# Editing a minibinder against an Actinomadura sigma factor domain protein

A phenylalanine sits beside a valine near the end of a target helix, offering a binder an oily patch with charged neighbours. The target is an RNA polymerase sigma factor 70 region 4 type 2 domain-containing protein from Actinomadura, possibly just one domain of it.

Target sequence: MGKHTGSLAPGLPGERARPAVVARAFQTLPSAHREILTETVFRDRSVNEAAATLGVPVDVVKVRVYHALRALNTALSAPHPMM

Starting binder, 79 residues: SLLDPIERLLDIFPVPERVKREFRRLLARLRAEGASPAEIRRRFRESAEERRRQGDPEAQAFWERVLDIKDAIRRAVAA

Computed backbone of the complex, before any changes:
């Protein structure tokens, strides 16, 4: 049951990521991904509202949200790049 | 809906089914209430604390990651 060692788990309980670490991960995203997360995650807009605001199809919003969130989670789960 | 993008985190994180159900139930309540972004953030913090007190570390870790993501985006946008 405790098989989350080495997986892509959200992190350790009680271990909040430092604001600078997560902000840096956000800043490394392509601008389109940052825009999508700003509208949807920060402002909690619906996918339809975000699509209208950004002038893109709803399906594009869904795909970009998914990729942007994956990129953030990866950055939060990997404290150091190999280089 | 308003919280659809946040729900995508369930596709990304390998969390147990019980955690997914709890998260979806919270989202359903927030949708029904028409909760503001500030209320959503407060409710997520309260949920993480409840999971800590109940000794549910997998749920606690998930809620805390959601908070970290939202807080970092808020900080980057506000700066």
């Amino acid at each position: 049951m405790g098989k989350h060692t080495g997986s892509l788990a959200p992190g350790l309980p009680g271990e909040r990521a430092r604001p600078a670490v997560v902000a840096r991960a956000f800043q490394t995203l392509p601008s389109a991904h940052r825009e999508i997360l700003t509208e949807t995650v920060f402002r909690d807009r619906s996918v339809n509202e975000a699509a209208a605001t950004l002038g893109v199809p709803v399906d594009v919003v869904k795909v970009r949200v998914y990729h942007a969130l994956r990129a953030l989670n990866t950055a939060l789960s990997a404290p150091h790049p190999m280089m | 809906s308003l919280l659809d993008p946040i729900e995508r985190l369930l596709d990304i994180f390998p969390v147990p089914e019980r955690v997914k159900r709890e998260f979806r139930r919270l989202l359903a309540r927030l949708r029904a209430e028409g909760a503001s972004p500030a209320e959503i953030r407060r409710r997520f913090r309260e949920s993480a604390e409840e999971r800590r007190r109940q000794g549910d570390p997998e749920a606690q870790a998930f809620w805390e990651r959601v908070l970290d993501i939202k807080d970092a985006i808020r900080r980057a946008v506000a700066a």

All structures and binding effects described here are predictions, and nothing has been measured. The binder meets the target mainly through its first and fourth helices. Each variant is built on and compared with the incumbent, the best design so far. Residues belong to the binder unless marked as the target's.

## Gln13 and Glu68

What follows from glutamine in place of Phe13 and glutamate in place of Asp68? Predicted affinity decreases. In the incumbent, loop residue Phe13 rests on target Pro10 and Asn73, while Asp68 on helix 4 forms a salt bridge with target Arg16. The variant cannot be placed reliably, leaving the cause open.

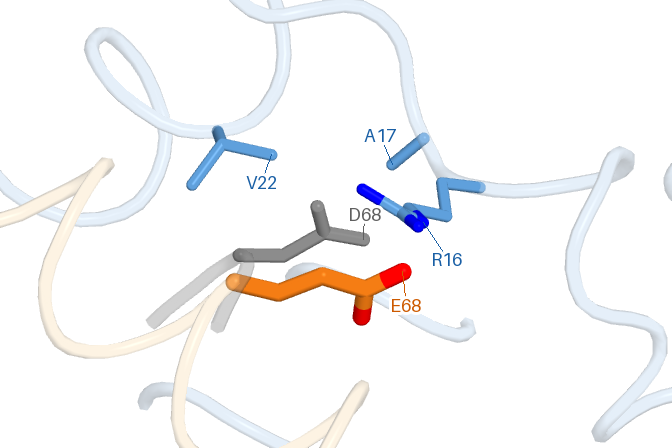
Glutamate (orange) in place of Asp68 (gray), with target Arg16, Ala17 and Val22 (blue). The close-ups each come from a single predicted structure, whose polar contacts are dashed; the description keeps to bonds found in a majority of the models.

## Asn13 and Leu72

How does the binder fare with asparagine in place of Phe13 and leucine in place of Ala72? It underperforms badly in silico. Ala72, on helix 4, lies against target Val22, where leucine may not fit. The aromatic ring at 13 also disappears, and no dependable structure emerges to separate the effects.

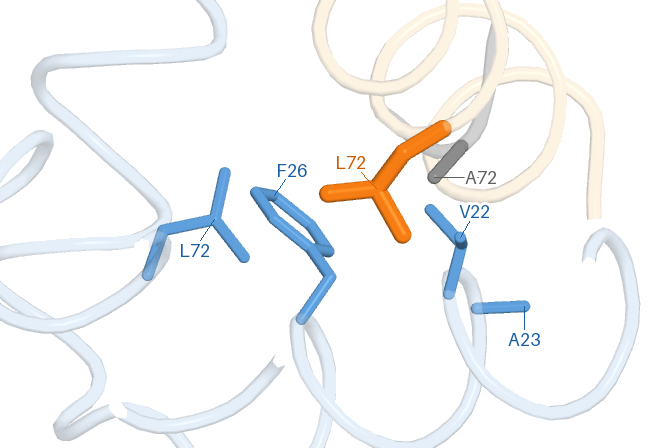
Leucine in place of Ala72, with target Val22, Ala23, Phe26 and Leu72.

## Ala37 and Asp64

What about alanine in place of Pro37 and aspartate in place of Glu64? Computed binding holds level, and the start remains the incumbent. Alanine keeps proline's contact from helix 3 to target Asp44. On helix 4, the shorter acid still reaches target Arg16 but loses a hydrogen bond to the backbone of target Gly14, apparently a dispensable one.

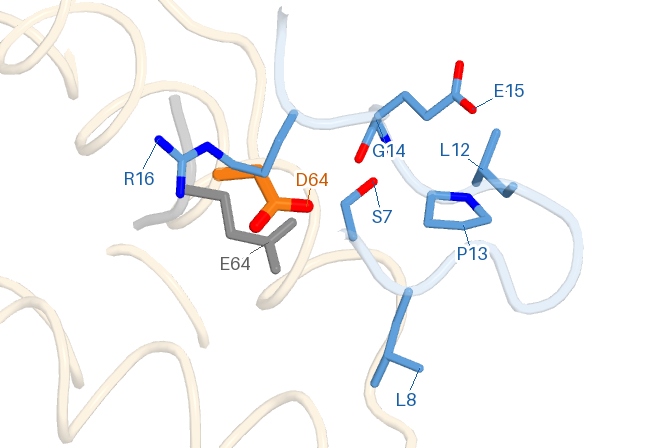
Aspartate in place of Glu64, with target Pro13, Gly14 and Arg16.

## Leu6 and Gln8

What happens with leucine in place of Ile6 and glutamine in place of Arg8? Predicted affinity increases greatly, and both helix 1 edits are carried forward. Leucine meets target Val41 as isoleucine does. Whereas Arg8 only grazes the target, Gln8 lies against target Val65 and Tyr66 and hydrogen-bonds to the backbone of target Lys62 and Tyr66.

The binder also shifts, bringing Arg31 on helix 2 to the backbone of target Asp44. A neutral amide may suit this partly oily surface, but neither edit is tested alone.

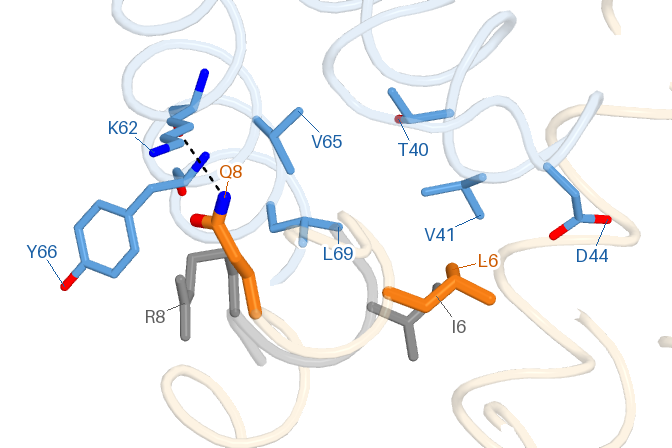
Leucine in place of Ile6 and glutamine in place of Arg8, with target Val41, Lys62, Val65 and Tyr66.

## Asn5 and Ser70

Where do asparagine in place of Pro5 and serine in place of Lys70 lead? Computed binding goes down sharply. On helix 1, Asn5 gains a hydrogen bond to target Thr40 but gives up proline's contacts with target Ser46 and Val47 as the binder moves. On helix 4, serine seems too short to replace lysine's salt bridge to target Asp44 and hydrogen bond to the backbone of target Val41. Either loss could matter.

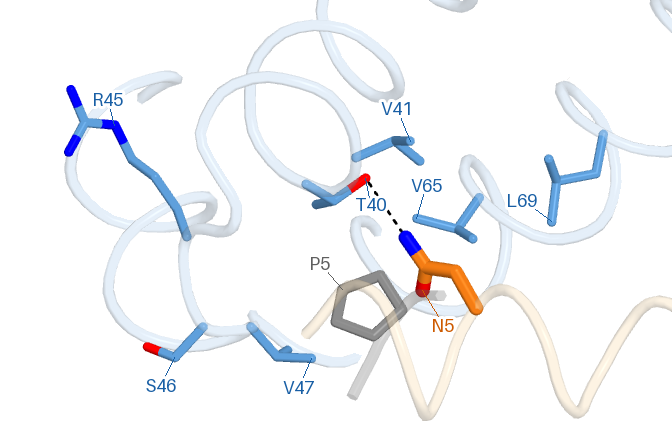
Asparagine in place of Pro5, with target Thr40, Val41, Ser46, Val47 and Val65.

## Ala68 and Ile74

What comes of alanine in place of Asp68 and isoleucine in place of Arg74? Predicted affinity is lower. Asp68 is by now marginal at the interface, alanine makes no lasting contact, and isoleucine preserves arginine's contact from helix 4 to target Phe42. The cost may arise elsewhere, since the binder shifts and Pro5 leaves target Ser46, Val47 and Val65.

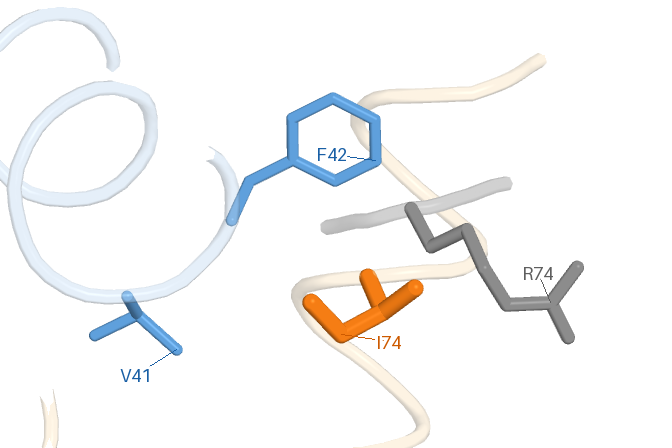
Isoleucine in place of Arg74, with target Val41 and Phe42.

## Tyr65 and Val74

How do tyrosine in place of Arg65 and valine in place of Arg74 perform? The variant underperforms heavily in silico. In the incumbent, Arg65 on helix 4 hydrogen-bonds to target Asn73 and touches target Leu76, while Arg74 leans on target Phe42. A rigid ring may fit poorly, and valine is a weak helix former, but the variant yields no trustworthy complex to check.

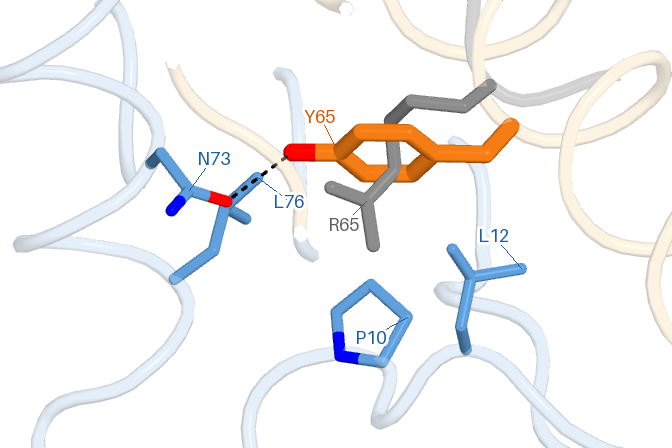
Tyrosine in place of Arg65, with target Asn73 and Leu76.

## Ile61 and Leu72

What is the effect of isoleucine in place of Ala61 and leucine in place of Ala72? Predicted affinity decreases steeply. Along helix 4, Ala61 has no stable partner, whereas Ala72 sits against target Val22 and Ala23. Crowding at 72 is plausible, though the edits are paired and the variant's placement is uncertain.

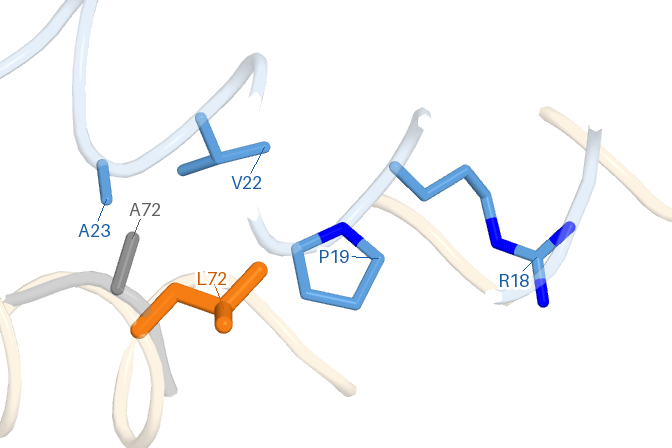
Leucine in place of Ala72, with target Pro19, Val22 and Ala23.

## Gly72

What does glycine in place of Ala72 do? It outperforms the incumbent in silico by a wide margin and is kept. Glycine only brushes target Val22 and Ala23, which alanine presses against, yet its neighbours gain contacts: Asp71 with target Pro19, Arg75 with target Ala20, and Ala76 with target Gln27. Glycine usually destabilizes a helix, but here removing a methyl group probably lets two helices approach more closely.

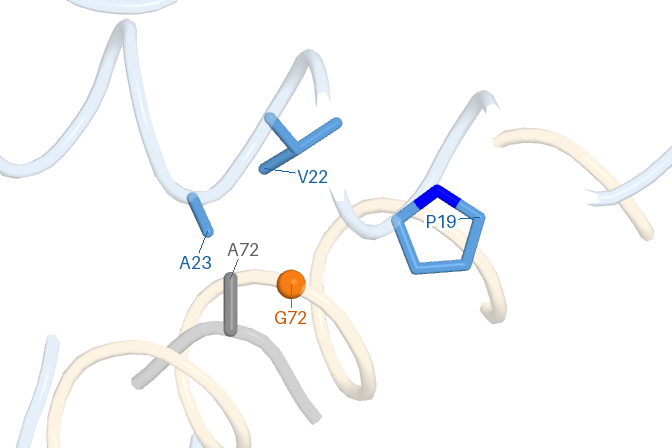
Glycine in place of Ala72, with target Pro19, Val22 and Ala23.

## Asn71

Does asparagine in place of Asp71 matter? Yes, computed binding goes down. Both side chains touch target Pro19, so local contacts do not explain it. The negative charge may help near this arginine-rich stretch of target. The binder also moves, and Pro5 loses target Ser46 and Val47.

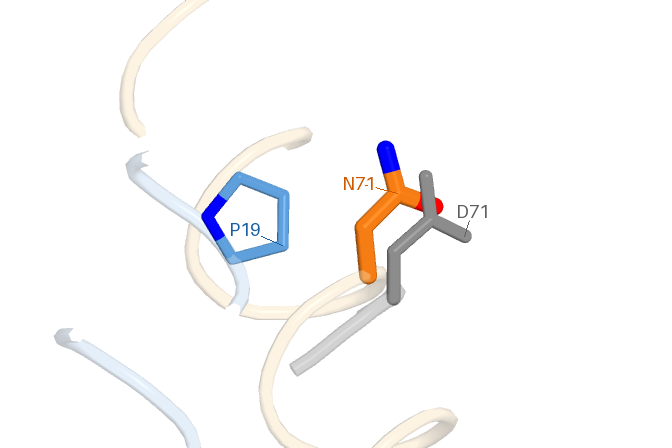
Asparagine in place of Asp71, with target Pro19.

## Tyr41

How does tyrosine in place of Arg41 fare? Predicted affinity is much lower. This helix 3 position is peripheral: arginine skims target Phe42, and tyrosine skims target Asp44. The effect may be indirect, as Pro5 trades target Ser46, Val47 and Val65 for target Val41.

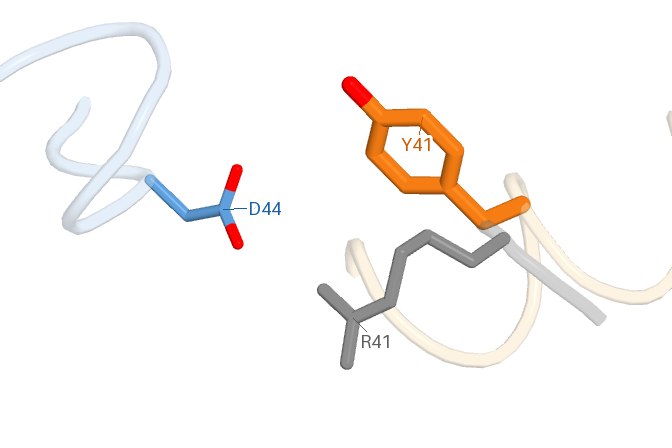
Tyrosine in place of Arg41 near target Asp44, with the old binder laid onto the new pose.

## Ala12 and Ile72

What results from alanine in place of Ile12 and isoleucine in place of Gly72? Computed binding goes down a long way. Ile12 on helix 1 covers target Leu69, Arg70 and Asn73, which alanine could hardly span, and isoleucine puts bulk back at 72. Both may hurt, but no reliable arrangement is predicted.

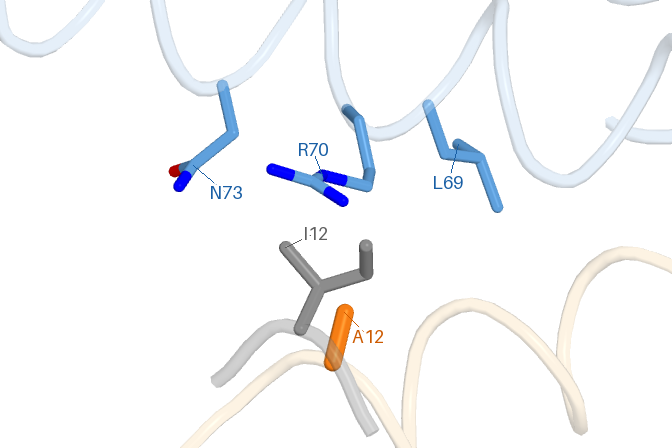
Alanine in place of Ile12 near target Leu69, Arg70 and Asn73, with the variant laid onto the incumbent's pose.

## Lys41

And lysine in place of Arg41? Predicted affinity is essentially unchanged, so arginine stays. Its faint contact with target Phe42 vanishes, suggesting that a flexible, positive side chain matters more here than that contact.

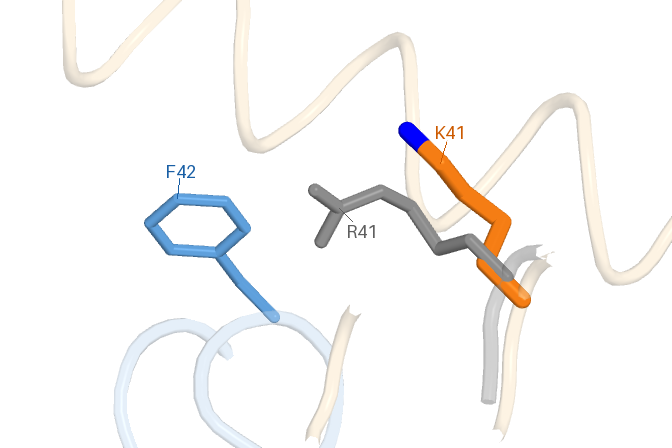
Lysine in place of Arg41, with target Phe42.

## Glu2

Does glutamate in place of Leu2 make a difference? The variant ties in silico and is set aside. Leu2, in the opening loop, hardly reaches target Asn48 and Lys62, and glutamate finds no regular partner, so little seems to be at stake.

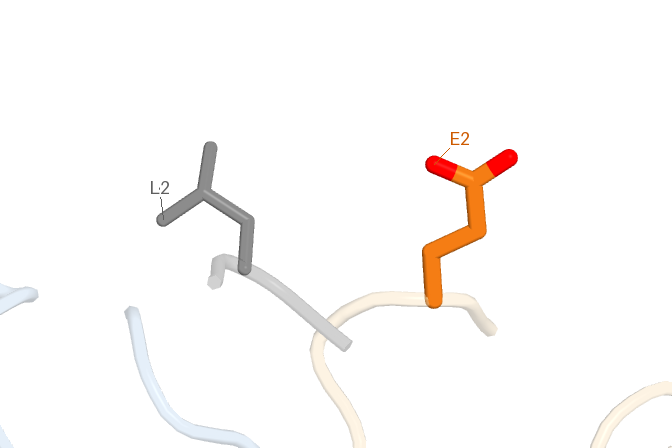
Glutamate in place of Leu2, with the old binder laid onto the new pose.

## Gln65

What changes with glutamine in place of Arg65? Computed binding stays about level, and the incumbent stands. Glutamine removes a positive charge near target Arg18 but makes no persistent contact itself. Asp68 gains target Pro19 while Arg75 loses target Ala20, so small effects may cancel.

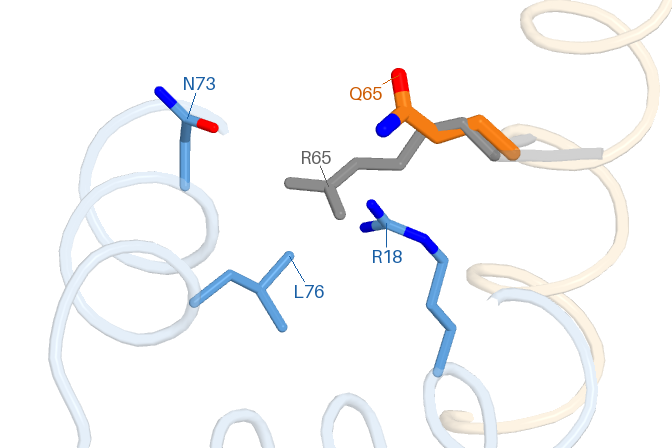
Glutamine in place of Arg65, with target Arg18, Asn73 and Leu76.

## Arg8 and Glu68

How do arginine in place of Gln8 and glutamate in place of Asp68 compare with the incumbent? Predicted affinity is similar, and neither is kept. Position 8 retains target Val65 but loses its packing and backbone hydrogen bond with target Tyr66. Position 68 moves from target Arg18 to target Arg16 and Ala17, bonding to the latter's backbone. Either these changes offset each other or Gln8 is not essential.

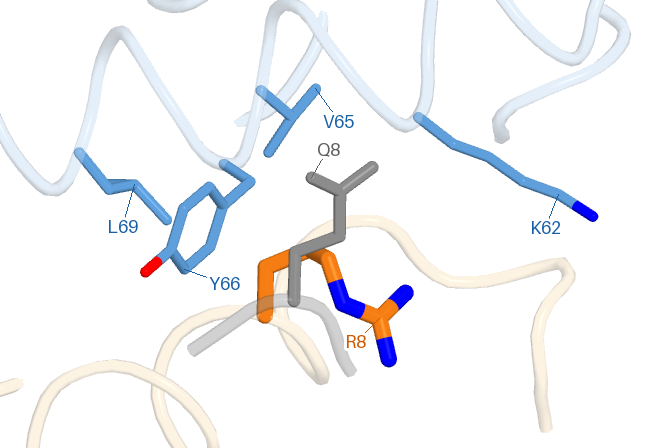
Arginine in place of Gln8, with target Lys62, Val65 and Tyr66.

## Lys40 and Trp74

What do lysine in place of Ile40 and tryptophan in place of Arg74 bring? Computed binding scarcely moves, leaving the incumbent in place. On helix 3, lysine turns simple contact with target Asp44 into a salt bridge, but Lys70 loses its own bridge there, perhaps an even exchange. Tryptophan rests on target Phe42 as arginine does.

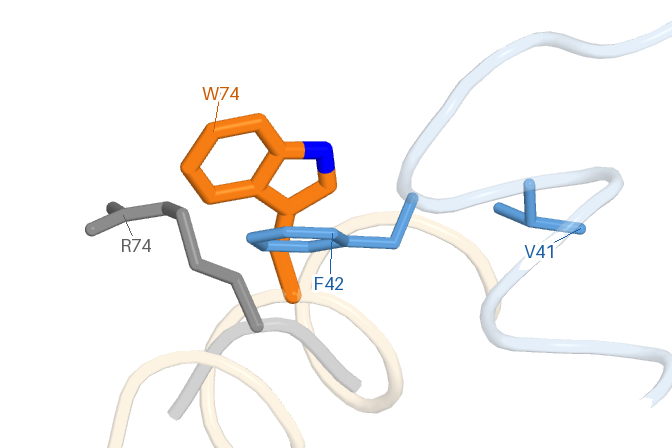
Tryptophan in place of Arg74, with target Val41 and Phe42.

## Arg40 and Val73

What about arginine in place of Ile40 and valine in place of Ile73? Predicted affinity is higher, and both are adopted. Arg40 maintains the contact with target Asp44, and Lys70 keeps its salt bridge. On helix 4, valine holds target Phe26 and Val41 and exchanges target Phe42 for target Leu37. The smaller side chain may settle better into this hydrophobic patch, although the credit cannot be divided.

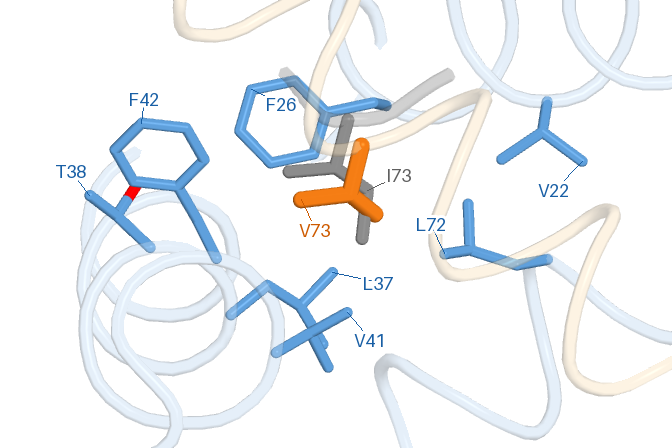
Valine in place of Ile73, with target Phe26, Leu37, Val41 and Phe42.

## The resulting binder

This last variant is the overall best, with predicted affinity far higher than the start's. It carries Leu6, Gln8, Arg40, Gly72 and Val73.

Final sequence: SLLDPLEQLLDIFPVPERVKREFRRLLARLRAEGASPAERRRRFRESAEERRRQGDPEAQAFWERVLDIKDGVRRAVAA

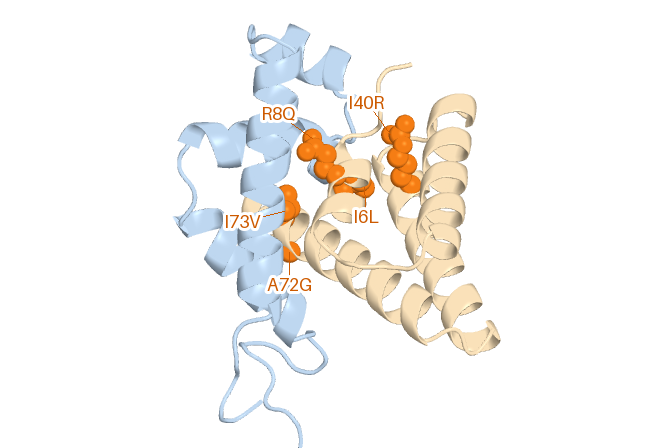
The final complex, with the target pale blue, the binder pale orange and side chains that differ from the start as orange spheres.

## What this target wants

The predictions favor two largely hydrophobic contact areas. On helix 4, compact Val73, Ala76 and Val77 together cover target Phe26, Leu37, Val41 and Phe42. On helix 1, Pro5 nestles among target Thr40, Ser46, Val47 and Val65, while Leu9 and Ile12 meet target Leu69.

Polar side chains border these areas in the favored design. Gln8 and Arg31 bond to the target backbone, long, positive Lys70 pairs with target Asp44, and Asp68 pairs with target Arg18. Aspartate is preferred to asparagine at 71.

The clearest predicted preference is for glycine at 72, where every variant with a bulky residue does far worse, though always alongside another edit. The predictions also argue against tyrosine at 41 and, less directly, against shortening Ile12 or Lys70 or dislodging Pro5.